Side-chain swaps in a nanobody against acylphosphatase

The target was an acylphosphatase from Bacillales.

Target sequence: MVRKKVTFSGRVQKVGFRLEIYCISQRMKLTGWVKNLKDGSVEAELQGEESQIYFLVNCMQSLKRASVKKMTITELPISEGEENFTIVG

Starting nanobody, numbered sequentially along the chain: QVQLVETGGGLVQTGGSLRLSCKASGRTSRMLIMGWFRQAPGKERDFVAKIGVLSGAPTYADSVKGRFTISRDNASNMVYLLMNNLKPEDTAVYYCAARVLEPVNPRTDEVKEYWGQGTQVTVSS

Folding the sequences together gives this model.
């Protein structure tokens, strides 16, 4: 059980990117949230098994309709009791 | 800290087939993507195909879809590009590439790109 903040930069807004993250998070039983940032990037917090977080990230790097130019992953403290994954904005 | 070496380039007739190989070595434990790009004389480097290291999901440029197949051998850190029904417009230097997560400080990783030196593919009419 770990928590990561992931920032995706490139052509990642208005291409179904947040919805794809949401769908994979449900399959991988990850909790957290995803949102569009004003600078055109997408930011997510992902909590669950570390291997499943890296699987999600790998899938997003391969997404045909998007172009991920930069990605940063930062460790975060666990949010205890978190049960859902939410598209915030 | 990842090295990529391409092999398998050469001269082939239109309609022929060729298989490119790329071996990744060094710090490969956190690779995300391996793939192939190509550069024809006087043109920019173009995307050809990529494959997710963990997902196994391939993606292709429209110009090669149905003719080229990317695959990967996880145990050997090899990626392959099988090129069938080759055309003169496929003539280019083909480059292997990888995207790898690397630490930039104790709590933060970033994606870095690594490139091979390229292998020439020439398709004669």
């Amino acid at each position: 059980m770990v928590r990561k903040k992931v920032t995706f930069s490139g052509r990642v807004q208005k291409v179904g990117f947040r919805l794809e993250i949401y769908c994979i998070s449900q399959r991988m039983k990850l909790t957290g949230w995803v949102k569009n940032l004003k600078d055109g990037s997408v930011e997510a917090e992902l909590q669950g098994e570390e291997s499943q977080i890296y699987f999600l990230v790998n899938c997003m790097q391969s997404l045909k309709r998007a172009s991920v130019k930069k990605m940063t992953i930062t460790e975060l403290p666990i949010s205890e009791g978190e049960e859902n994954f939410t598209i915030v904005g | 800290q990842v090295q990529l070496v391409e092999t398998g380039g050469g001269l082939v007739q239109t309609g022929g087939s060729l298989r490119l190989s790329c071996k990744a070595s060094g710090r490969t434990s956190r690779m995300l993507i391996m793939g192939w790009f190509r550069q024809a004389p006087g043109k920019e480097r173009d995307f050809v195909a990529k494959i997710g290291v963990l997902s196994g999901a391939p993606t292709y440029a429209d110009s090669v879809k149905g003719r080229f197949t990317i695959s990967r051998d996880n145990a050997s850190n090899m990626v392959y590009l099988l090129m069938n029904n080759l055309k003169p417009e496929d003539t280019a230097v083909y480059y292997c590439a990888a995207r790898v997560l690397e630490p930039v400080n104790p709590r933060t990783d970033e994606v870095k790109e690594y490139w091979g030196q390229g292998t020439q593919v020439t398709v004669s009419s």

All structures and outcomes here were computed, and none has been confirmed by experiment.

In round 1, R30V+E110F was predicted to reduce affinity sharply. Binder position 30 still only grazed target Tyr54, and Phe110 lay against target Thr72 as glutamate had. Small contact losses elsewhere did not clearly explain the drop. The starting sequence remained the working design.

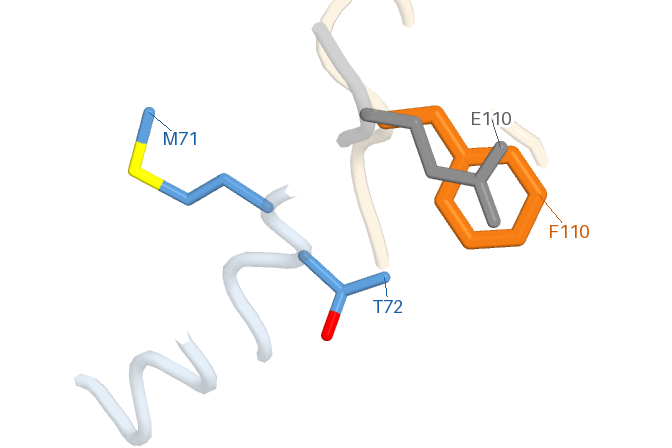
E110F beside target Met71 and Thr72, with the old side chain gray, the new one orange and target residues blue. In every panel, a dashed line is a polar contact in that particular model; some don't hold up in repeat predictions, and the text doesn't count them.

In round 2, the modelled interface for R99L+T108N was far worse. In CDR3, Arg99 had hydrogen-bonded to target Gln61 and the backbone of Val68 and Lys69, and Thr108 to target Thr74. Leucine cannot make such side-chain bonds, but the variant could not be placed reliably, so the cause stayed uncertain.

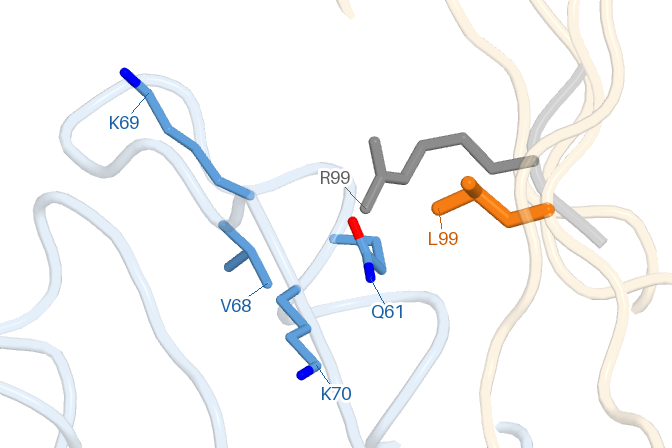
R99L with target Gln61, Val68, Lys69 and Lys70.

Given S55L+D109W in round 3, expected binding was greatly diminished. CDR2's Ser55 had touched Phe55 and hydrogen-bonded to Asn58 on the target helix, while CDR3's Asp109 had paired its backbone with target Ile73. No dependable pose emerged; either larger side chain may have crowded its site.

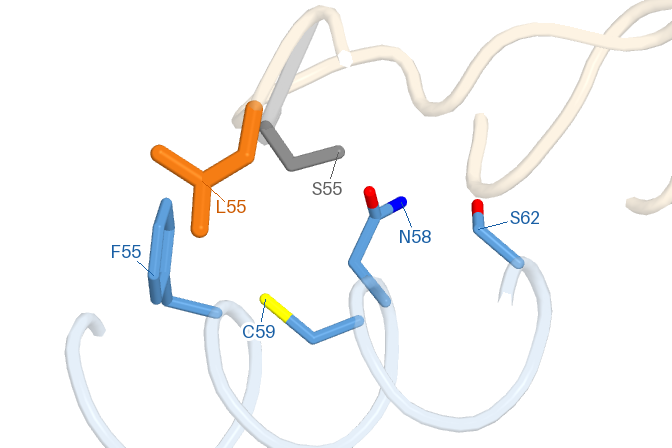
S55L laid onto the earlier pose, with target Phe55, Asn58, Cys59 and Ser62.

In round 4, R30G+R99E+D109L was predicted to lower affinity. Gly30 had no stable contact, and Glu99 kept the bond to target Gln61 but not those to the target backbone. Leu109 retained its backbone pairing and reached target Tyr54, a plausible gain that the other swaps may have outweighed.

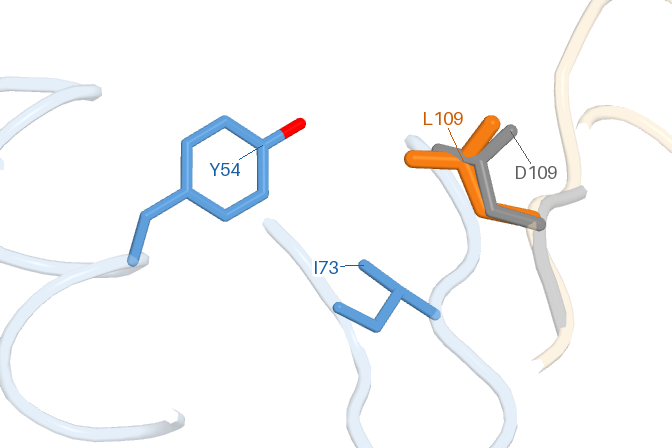
D109L with target Tyr54 and Ile73.

In round 5, the modelled interface for G52A+R107K was better. Ala52, like glycine, only brushed target Asn58 and Ser62, but neighbouring Val53 gained a backbone hydrogen bond to Asn58. Lys107 kept the backbone pairing with target Glu75 and also rested against that oppositely charged residue. Either swap could have helped, and both entered the working design.

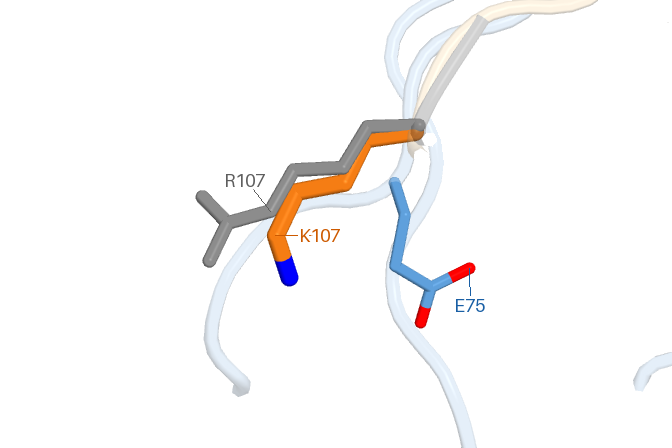
R107K with target Glu75.

Given A52G+V104I+E113D in round 6, expected binding was essentially unaltered. Binder positions 104 and 113 made no lasting target contact before or after, and Gly52 skimmed the helix as alanine had. Either small residue seemed acceptable there, and the working design kept Ala52.

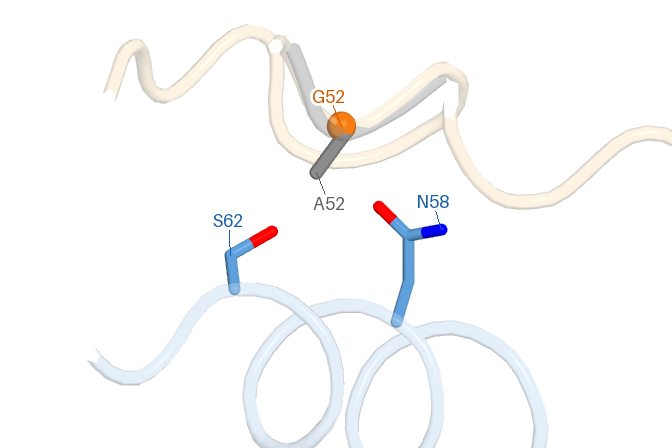
A52G with target Asn58 and Ser62.

In round 7, A52F+L54F was predicted to cut affinity steeply. Phe52 pressed against target Asn58. Leu54 had touched target Tyr54, Phe55 and Asn58, whereas Phe54 reached only Tyr54. Binder residues 32, 53 and 54 lost their backbone bonds to Asn58, suggesting that the rings had displaced the loops from the helix.

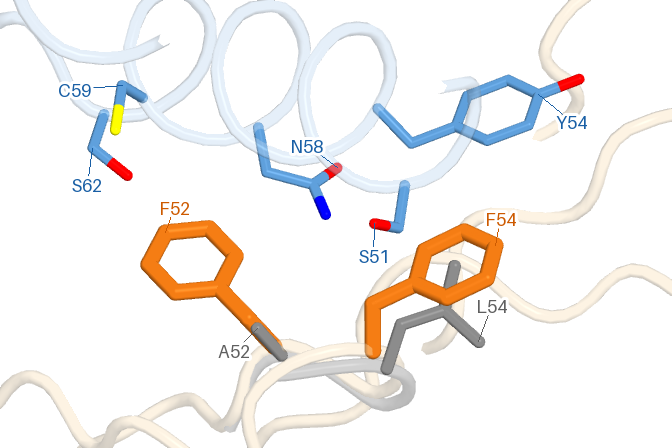
L54F and A52F, with the old binder laid onto the new pose, near target Tyr54, Asn58 and Ser62.

In round 8, the modelled interface for S55A+E110V was about equal to the working design's. Ala55 preserved the contact with target Phe55 and the backbone bond to Asn58, so the serine hydroxyl appeared dispensable. Val110 met target Thr72 more loosely than glutamate had. Neither swap was kept.

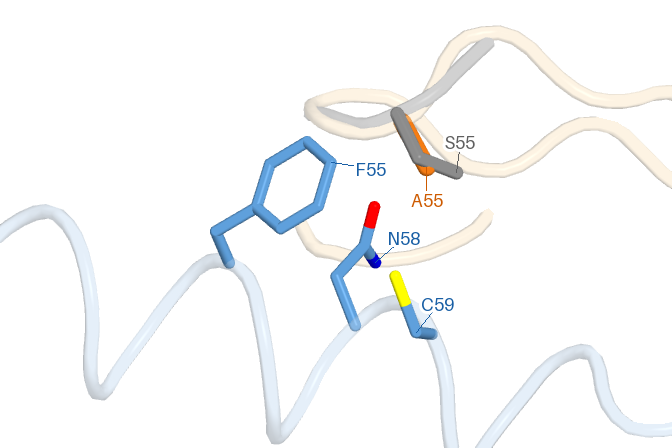
S55A with target Phe55, Asn58 and Cys59.

Given D109L+V111L in round 9, expected binding was improved. Both positions kept their backbone bonds to the target strand, at Ile73 and Met71 respectively. Leu109 added contact with target Tyr54, Leu111 lay against Met71 as valine had, and binder Leu101 now touched Met71 too. Better cover of this hydrophobic patch probably outweighed Arg99's lost bonds to target Gln61 and Lys69. Both swaps were carried forward.

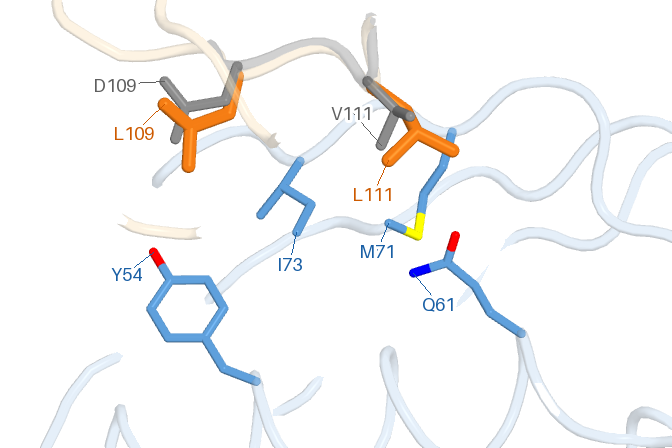
D109L and V111L with target Tyr54, Gln61, Met71 and Ile73.

In round 10, V53T+S55T+A57I was predicted to enhance affinity. Thr53 made a backbone bond to target Asn58, which Val53 by then only brushed. Thr55 extended serine's contact from target Phe55 to Asn58 and Cys59, and Ile57 reached target Ser62, where alanine had made no firm contact. These modestly sized, branched side chains seemed to fit CDR2 more closely to the helix. All three joined the working design, their contributions unresolved.

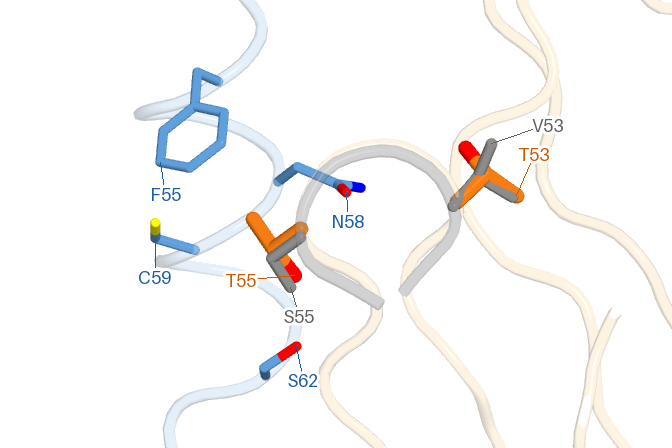
S55T and V53T with target Phe55, Asn58, Cys59 and Ser62.

In round 11, the modelled interface for L32F+L54F was much worse. In CDR1, Phe32 spread from leucine's contact with target Gln61 onto Val57, Asn58 and Met71. Phe54 kept leucine's contacts, while binder Thr55 lost target Cys59. The contacts did not explain the decline, although Phe54 had now appeared in two poor variants.

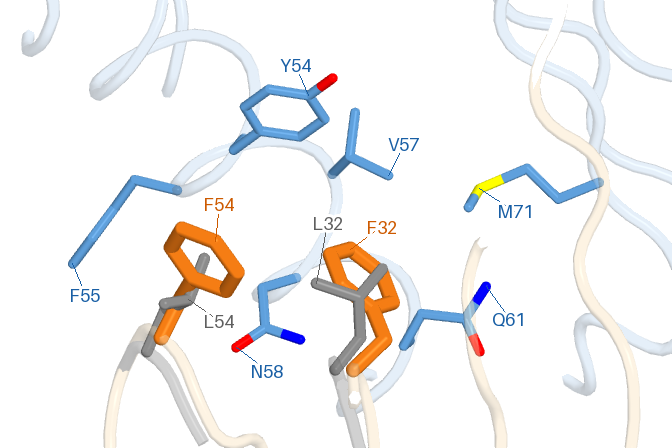
L32F and L54F with target Tyr54, Phe55, Val57, Asn58, Gln61 and Met71.

Given L54K+T59G+R99V in round 12, expected binding was markedly diminished. Lys54 gave up leucine's contact with target Tyr54, Gly59 lost threonine's faint contacts, and Val99 lacked arginine's bond to the target Val68 backbone. Binder Lys50 and Thr53 also lost hydrogen bonds to the helix. A charged side chain may have suited the aromatic patch poorly, but its effect was not isolated.

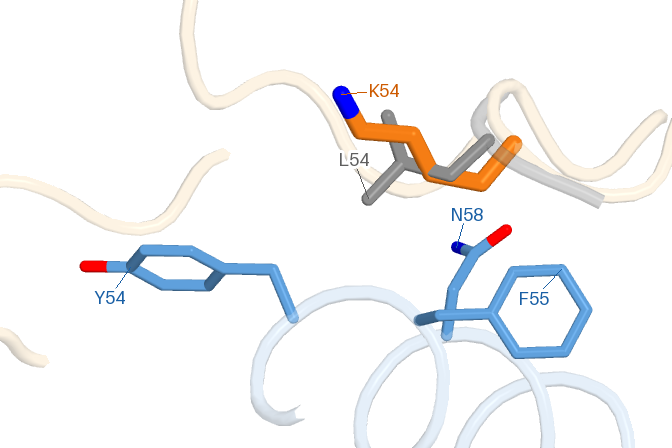
L54K with target Tyr54, Phe55 and Asn58.

In round 13, A52I+L109M was predicted to reduce affinity heavily. Met109 held the same backbone bond to target Ile73 as leucine. Ile52 leaned on target Ser62, which alanine had hardly reached, while binder Thr53 lost its bond to Asn58 and Leu54 shifted from target Tyr54 to Phe55. As in round 7, bulk at position 52 may have pushed CDR2 out of place.

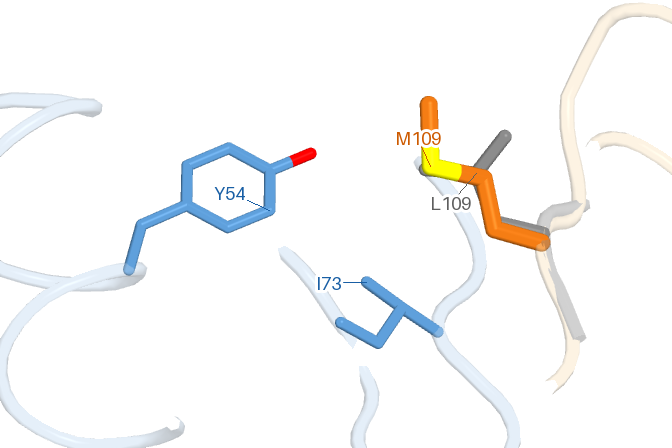
L109M with target Tyr54 and Ile73.

In round 14, the modelled interface for R99E+K107R roughly matched the working design's. Glu99 bonded to target Gln61 instead of the Val68 backbone, and Arg107 kept the backbone pairing with target Glu75 without lysine's additional contact. Positive charge at position 99 therefore looked unnecessary. The working design stood.

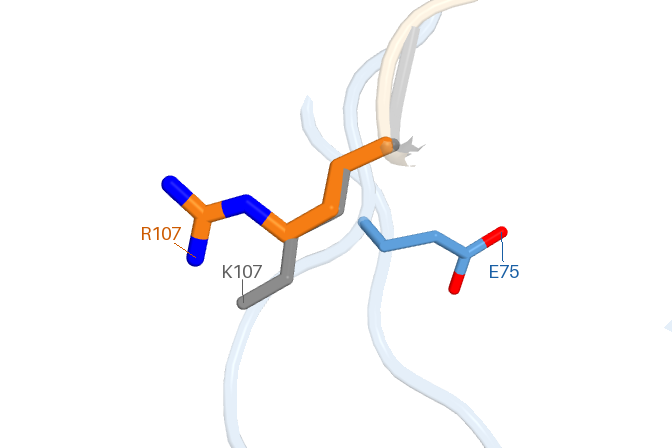
K107R with target Glu75.

Given R99W+L111M in round 15, expected binding was about the same. Trp99 gave up the bond to target Val68 and made no persistent contact. Met111 retained leucine's hold on target Met71 and added Lys70. Either the Arg99 bond mattered little by this stage or the swaps offset each other, and neither was adopted.

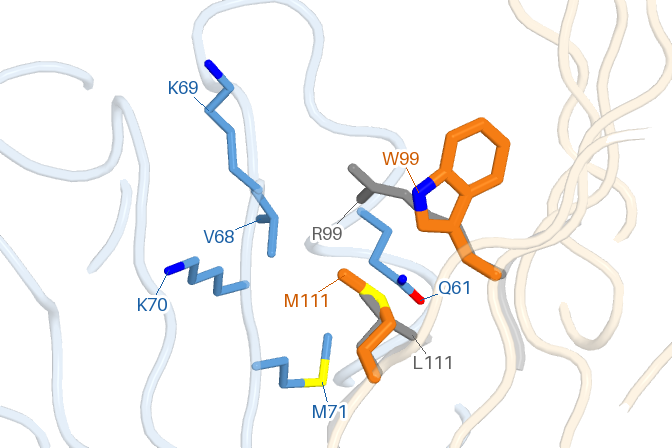
L111M and R99W with target Gln61, Val68, Lys69, Lys70 and Met71.

In round 16, L32T+A52H was predicted to weaken affinity greatly. Thr32 added a hydrogen bond to target Gln61, and His52 bonded to Asn58 and pressed against Gln61 and Ser62. However, binder Lys50 lost its bond to the Gln61 backbone, and Thr53 and Leu54 lost theirs to Asn58. A large residue at position 52 again seemed to gain contacts at its neighbours' expense.

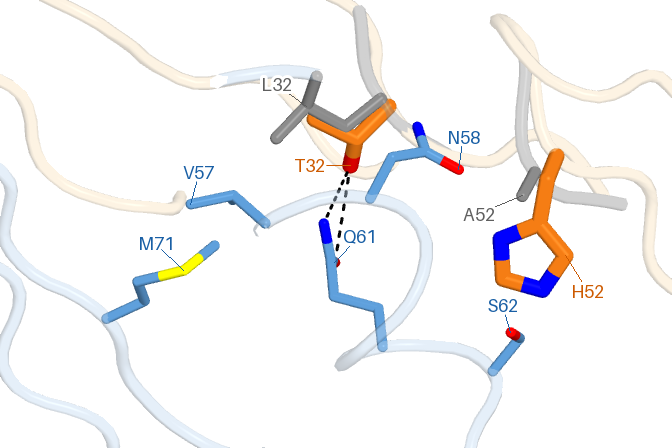
A52H and L32T with target Val57, Asn58, Gln61, Ser62 and Met71.

The best design was that of round 10, carrying G52A+V53T+S55T+A57I+R107K+D109L+V111L. Its interface was modelled with confidence and predicted to be far better than the starting one.

Final sequence: QVQLVETGGGLVQTGGSLRLSCKASGRTSRMLIMGWFRQAPGKERDFVAKIATLTGIPTYADSVKGRFTISRDNASNMVYLLMNNLKPEDTAVYYCAARVLEPVNPKTLELKEYWGQGTQVTVSS

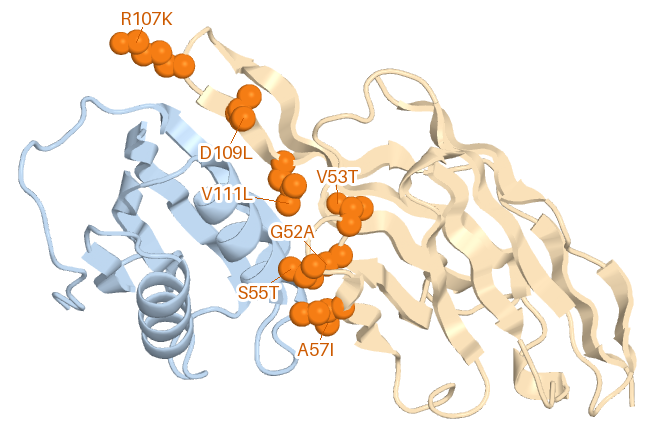
The final complex, with the target pale blue, the binder pale orange and side chains that differ from the start as orange spheres.

On the target helix, the predictions favored backbone hydrogen bonds to Asn58 from binder positions 32, 53, 54 and 55. They favored alanine or glycine at 52, leucine at 32 and 54, and the combination of Thr53, Thr55 and Ile57. Along the target strand, they favored CDR3 backbone pairing from positions 107, 109 and 111 to Glu75, Ile73 and Met71. Lysine or arginine suited 107, and leucines at 101, 109 and 111 suited the hydrophobic surface around target Tyr54, Met71 and Ile73. Position 99 tolerated glutamate or tryptophan in later rounds, though leucine and valine there appeared only in poor variants.

The clearest thing to avoid was bulk at position 52, followed by phenylalanine or lysine at 54. Each was tried only alongside other swaps, so these cautions remained inferences. Added contacts were not favored when they came at the cost of CDR2's backbone bonds to the helix.